The target is holo-[acyl-carrier-protein] synthase: MSVGIGLDLLDIDRLERALERRPHLAGRLFTDGEQAYAARRARPGQHLAARFCAKEAVTKALALDVFRPLEIEVRGGGSAEVGIMLSGEAARIAAERHLDVRVSLTHTPTTAGAVAIAHEVPAG

The starting binder is a nanobody of 125 residues: QVQLQESGGGLVQAGGSLRLSCTTSGFTDEIFAMSWFRQAPGEEREFVGAIMVLSDRTYYADSVKGRFTISRDNAKNTFYLQMNSLKTEDTAVYYCAASTDVDINPRRPGSYDYWGQGTQVTVSS

Modelled complex:
Amino acid sequence: MSVGIGLDLLDIDRLERALERRPHLAGRLFTDGEQAYAARRARPGQHLAARFCAKEAVTKALALDVFRPLEIEVRGGGSAEVGIMLSGEAARIAAERHLDVRVSLTHTPTTAGAVAIAHEVPAG
Amino acid sequence: QVQLQESGGGLVQAGGSLRLSCTTSGFTDEIFAMSWFRQAPGEEREFVGAIMVLSDRTYYADSVKGRFTISRDNAKNTFYLQMNSLKTEDTAVYYCAASTDVDINPRRPGSYDYWGQGTQVTVSS
């Protein structure tokens, strides 16, 4: 399997309601860096929803059996290039399979989305 | 107060199909994961499949992949298990389970705090 692909869409309102009802949920889904990035934006939930979609898309692209959102960190955004930092078990699996991931994130006023591609990296 | 109610179980011929339903009520927190487990007499409870409600990501036991499909209907607070190409080995009591946590291992029974009473599925040869 030389290339994996994942796609995810999420109603932004759904995530916002979940975060509002569950005050500790954001820290279980998003790193401090992701939360800080979103907090500086006009609609933090829109950016968190896109990052949630990216984590799901990466999970699908790497064919991971367990969703581990804190091990799949979205870096960058706005005018900065967007990328993925893997850690923990997600990083170990990607390394074992010689895979790297790339993502693209987007949103409308109501829906966030992300696509991820997992691709082979050259032997070192 | 919190209730999970399974329905749709019954007797079916091998090769046939059934659709199980799990209707939820009384939850004050949002449900983020739903699963189906099954238990045959004398056996441990076995994972069948799960759906992560926020993402619609699904998980299946290898023994049912390609034959069973989990889906949900938000408008009806109902989760489904469509079982096709049924085998006698699928005979069991089927339980639905729910969690209000997002970052769980969906295959583990201990991840779920809410359980239905179960519905019998019997597959005859």

The site on the target mixes hydrophobic side chains, including L10, L25, L29 and F52, with charged ones such as R14, R21, R22, R28, E56 and K60. Much of it is helical, with a loop running from D65 to R68. All three of the nanobody's CDR loops reach it, and numbering is sequential along each chain. All structures and binding effects described here are computed rather than measured. Each candidate makes one mutation in the incumbent, the best binder so far.

Here L54G is examined, at a CDR2 leucine that rests against target L10, R14 and F52. Predicted binding is greatly diminished by it. The model can no longer place the binder reliably, which suggests that the leucine's hydrophobic bulk is an anchor.

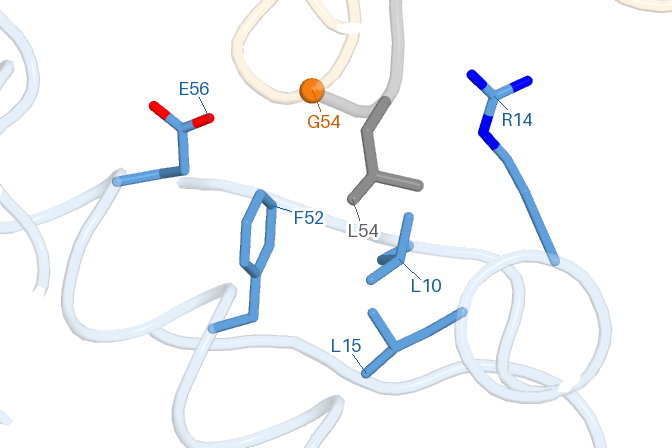
L54G is shown with the old side chain in gray, the new residue in orange, and target L10, R14 and F52 in blue. The close-ups each come from a single predicted structure, whose polar contacts are dashed; the description keeps to bonds found in a majority of the models.

D29Y replaces a CDR1 aspartate that forms a salt bridge with target R21. This variant should bind about as well as the incumbent, so it is not kept. The tyrosine lies against target R21 and R22, while binder V53 loses its backbone hydrogen bond to target R14. The new packing may roughly repay the lost polar contacts.

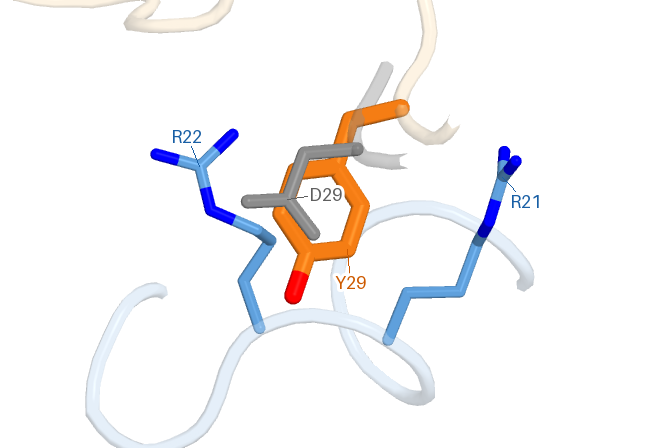
D29Y is shown beside target R21 and R22.

L54F puts an aromatic ring where leucine meets target L10, R14 and F52. The variant is predicted to bind about as well, and leucine stays. Phenylalanine touches the same residues, so either large hydrophobic side chain seems to serve.

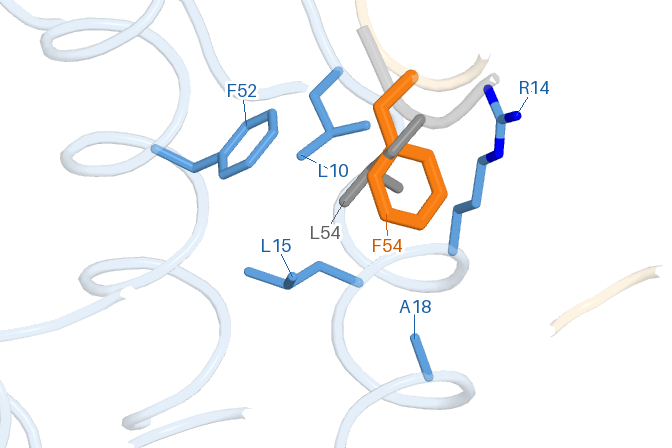
L54F is shown among target L10, R14, L15 and F52.

V102P alters a CDR3 valine that sits against target L25 and L29. With this mutation, modelled binding suffers. No dependable bound arrangement emerges; proline may distort the loop or fit the two leucines less well.

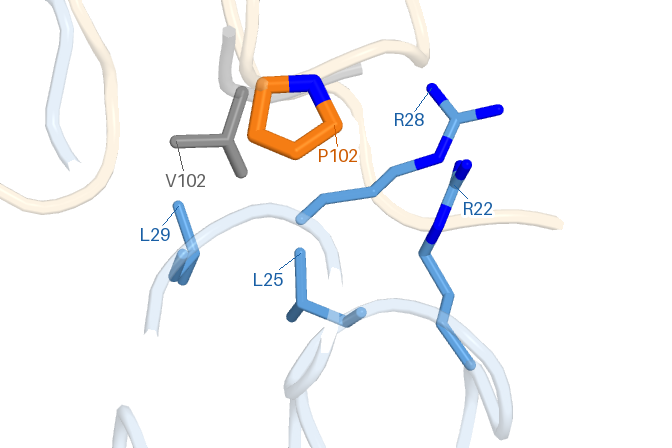
V102P is shown with target L25, R28 and L29.

Y59F removes the hydroxyl from a CDR2 tyrosine that leans on target D65. The expected effect is that binding gets stronger, and this candidate becomes the incumbent. The phenylalanine itself makes no consistent contact. Elsewhere, binder L54 reaches target L15, binder R57 forms a salt bridge with target E56, and the backbone hydrogen bond of binder T100 moves from target R22 to R28. The benefit may therefore be indirect, through a resettling of the interface.

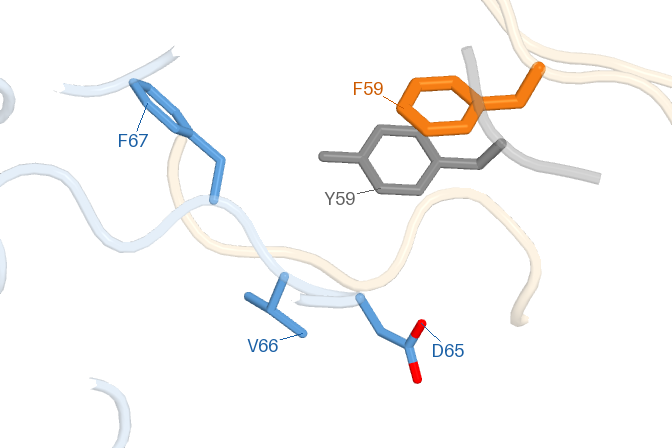
Y59F is shown near target D65, V66 and F67.

D103W changes a CDR3 aspartate that began beside target R28 and now lies against target R68. Predicted affinity goes down sharply. The binder has no trustworthy placement, perhaps because tryptophan is too bulky for this spot.

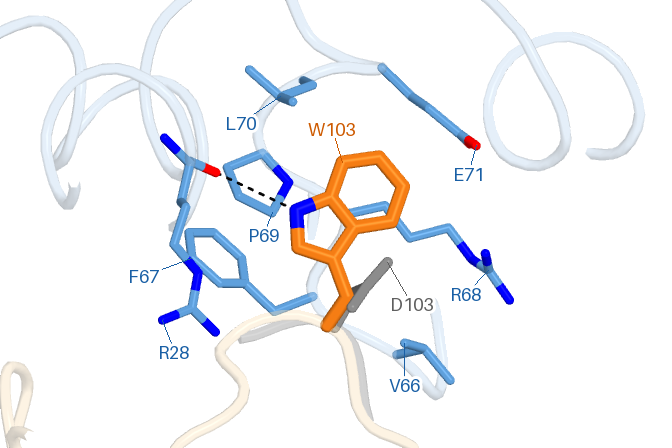
D103W is shown with target R28 and the stretch from V66 to E71.

Next D103V is examined, at the same aspartate against target R68. Computed binding is enhanced by it, and the mutation joins Y59F in the incumbent. Valine keeps the R68 contact, and binder I104 gains a backbone-to-backbone hydrogen bond with target F67. A compact, branched side chain plausibly holds CDR3 in a shape that pairs with the target loop.

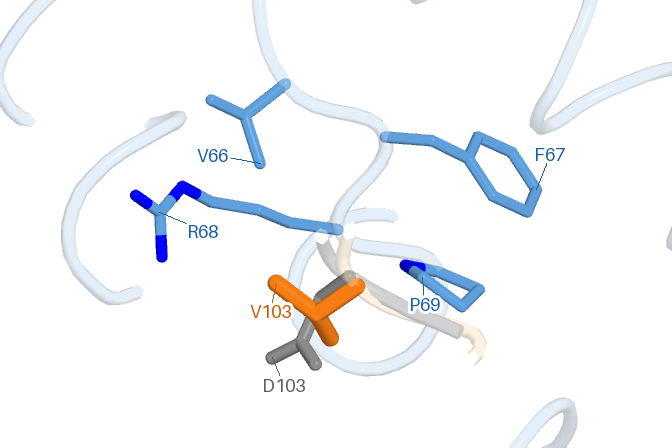
D103V is shown with target V66, F67, R68 and P69.

I104F enlarges the residue whose backbone bonds to target F67. This variant should bind less tightly than the incumbent, by the model's estimate. The backbone bond survives, binder M52 gains contact with target E56 and F67, and binder D29 regains its salt bridge, while binder S55 parts from target F52. These shifts do not clearly explain the decline.

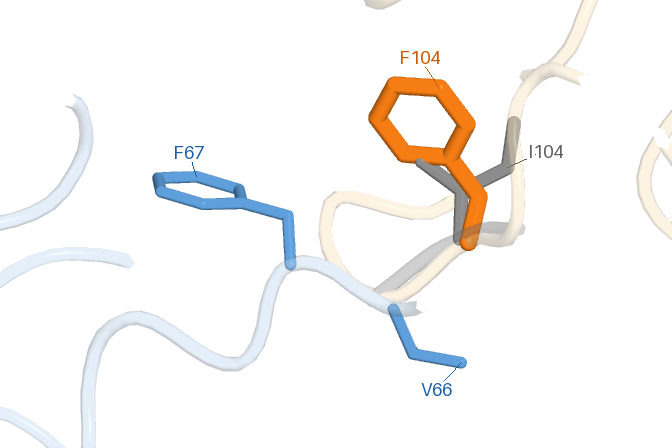
I104F is shown beside target V66 and F67.

N105P replaces a CDR3 asparagine nestled against target V66 and D65. The variant is predicted to bind far worse. Proline only grazes V66, the backbone bonds from binder T100 to target R28 and from binder I104 to target F67 vanish, and binder F32 also leaves F67. The rigid ring probably bends CDR3 out of register.

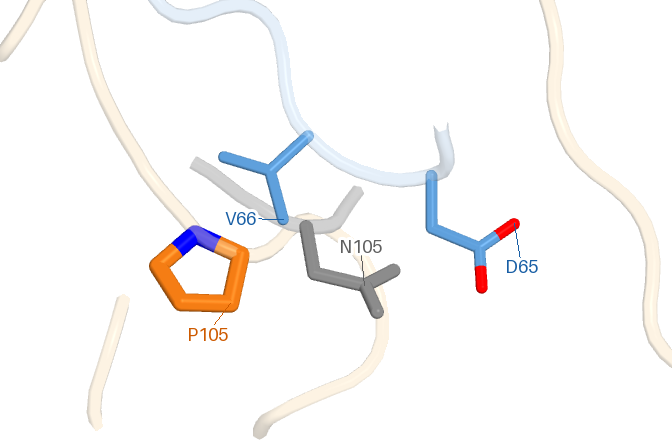
N105P is shown beside target D65 and V66.

V103A trims the valine that contacts target R68. With this mutation, modelled binding suffers. Alanine merely brushes target V66 and F67, and binder F32, L54 and R57 lose their respective contacts with target F67, L15 and E56. Taken with the aspartate and tryptophan results, this suggests that position 103 prefers a nonpolar side chain of middling size.

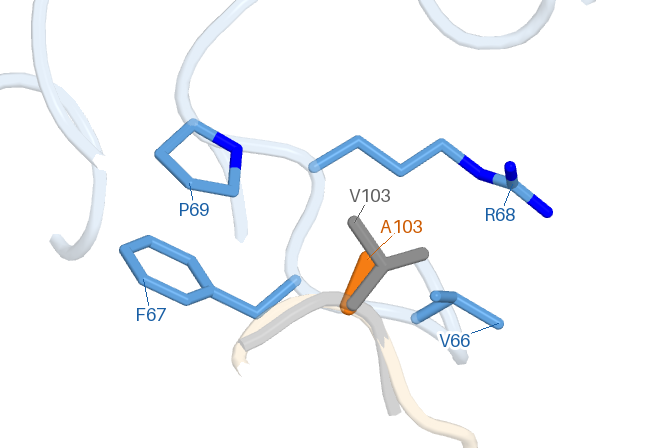
V103A is shown with target V66, F67, R68 and P69.

R57N exchanges a CDR2 arginine that pairs with target E56 but also presses against the positively charged target K60. The expected effect is that binding gets stronger, and the incumbent now carries R57N as well. Asparagine hydrogen-bonds to target D8 and K60. Trading repulsion for neutral polar contacts appears to be worth more than the lost salt bridge.

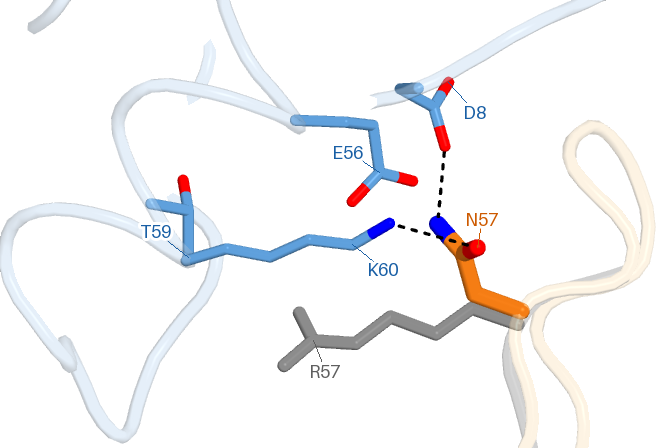
R57N is shown among target D8, E56 and K60.

D56E lengthens a CDR2 aspartate that forms a salt bridge with target R14. Predicted affinity stays about the same, and the incumbent stands. Glutamate keeps the bridge and also lies along R14, while binder D29 and S55 pick up contacts. The shared negative charge may be what matters, since the additions bring no clear benefit.

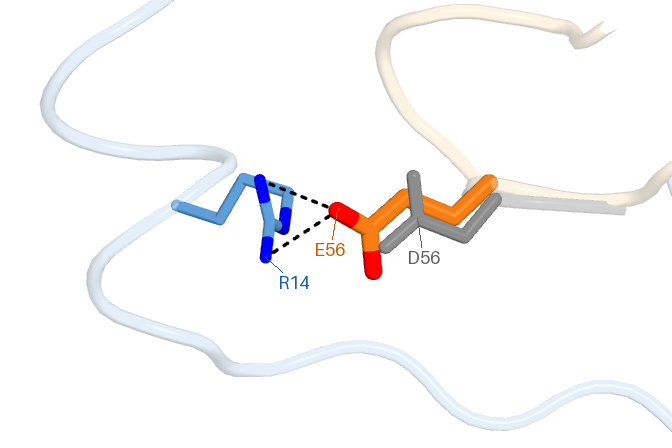
D56E is shown beside target R14.

Now V53D is examined, at a CDR2 valine that only skims target R14. Computed binding is diminished by it, even though aspartate makes both a salt bridge and a backbone hydrogen bond with R14. The contacts do not account for this, though stripping water from the new charge could be costly.

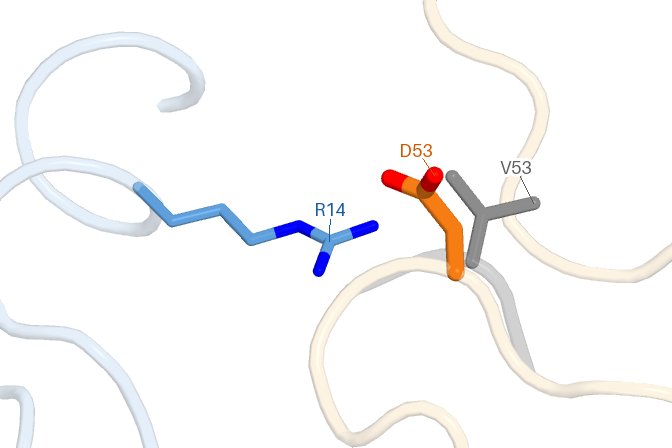
V53D is shown beside target R14.

N57K replaces the asparagine that hydrogen-bonds to target D8 and K60. This variant is expected to bind less tightly than the incumbent. Lysine forms a salt bridge with D8 but crowds the like-charged K60, and binder S55 loses its hydrogen bond to target E56. As with arginine, a positive charge here seems to cost more than its salt bridge returns.

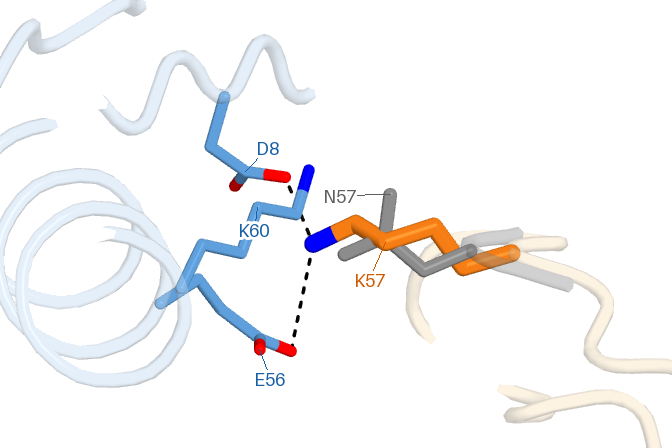
N57K is shown among target D8, E56 and K60.

E30Y changes a CDR1 glutamate that holds target R22 through packing, a salt bridge and a backbone hydrogen bond. The variant is predicted to bind about as well and is not carried forward. Tyrosine spreads across target A18, R22 and L25, apparently an even exchange of polar bonds for broader packing.

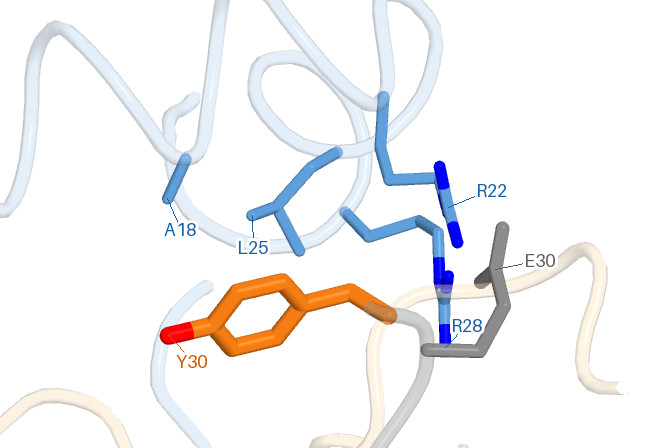
E30Y is shown with target A18, R22 and L25.

S55G removes a CDR2 side chain from a residue that hydrogen-bonds to target E56. With this mutation, modelled binding suffers. Glycine makes only glancing contact with target L10 and R14, so the missing bond, and perhaps a looser loop, is the likely cause.

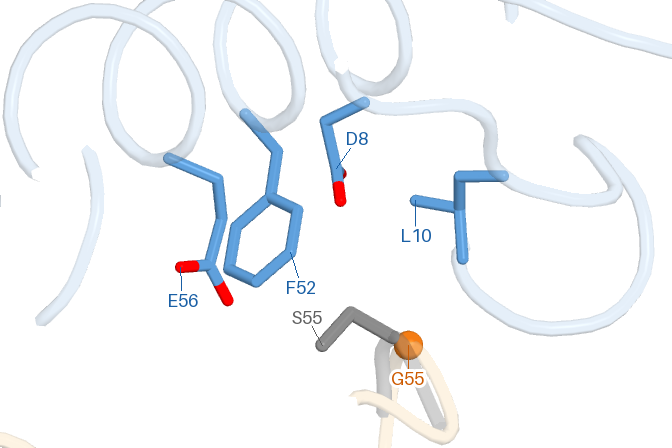
S55G is shown with target D8, L10, F52 and E56.

The best design overall carries Y59F, D103V and R57N, and is predicted to bind far better than the start: QVQLQESGGGLVQAGGSLRLSCTTSGFTDEIFAMSWFRQAPGEEREFVGAIMVLSDNTFYADSVKGRFTISRDNAKNTFYLQMNSLKTEDTAVYYCAASTDVVINPRRPGSYDYWGQGTQVTVSS

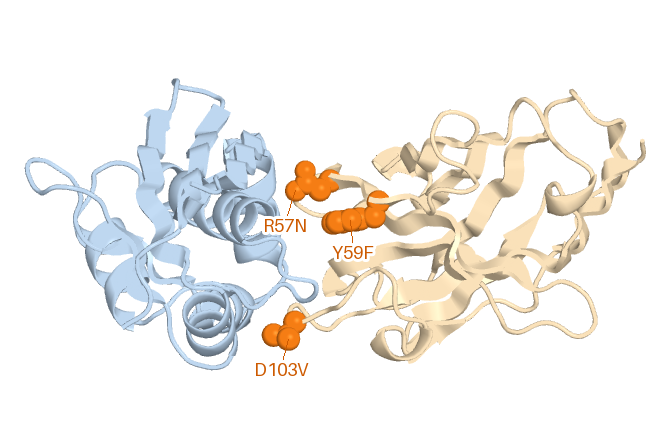
The whole final complex is shown with the target in pale blue, the binder in pale orange, and the side chains that differ from the start as orange spheres.

The predictions favor a binder that grips this target through CDR2 and CDR3. In CDR2, they call for a large hydrophobic residue at 54, leucine or phenylalanine, against target R14 and F52. Beside it they favor serine at 55 to bond with target E56, and neutral asparagine at 57 to reach target D8 and K60. Either acidic residue serves at 56, and phenylalanine is preferred to tyrosine at 59.

In CDR3, they favor valine at 102 against target R28 and L29, valine at 103, isoleucine at 104 and asparagine at 105, a stretch that lets the binder backbone pair with target F67. CDR1 is more forgiving, accepting tyrosine at either 29 or 30.

The changes to avoid are glycine at 54 or 55, proline at 102 or 105, tryptophan or alanine at 103, phenylalanine at 104, and a positive charge beside target K60. Aspartate at 53 is also disfavored: even on this arginine-rich surface, an added salt bridge does not guarantee better predicted binding.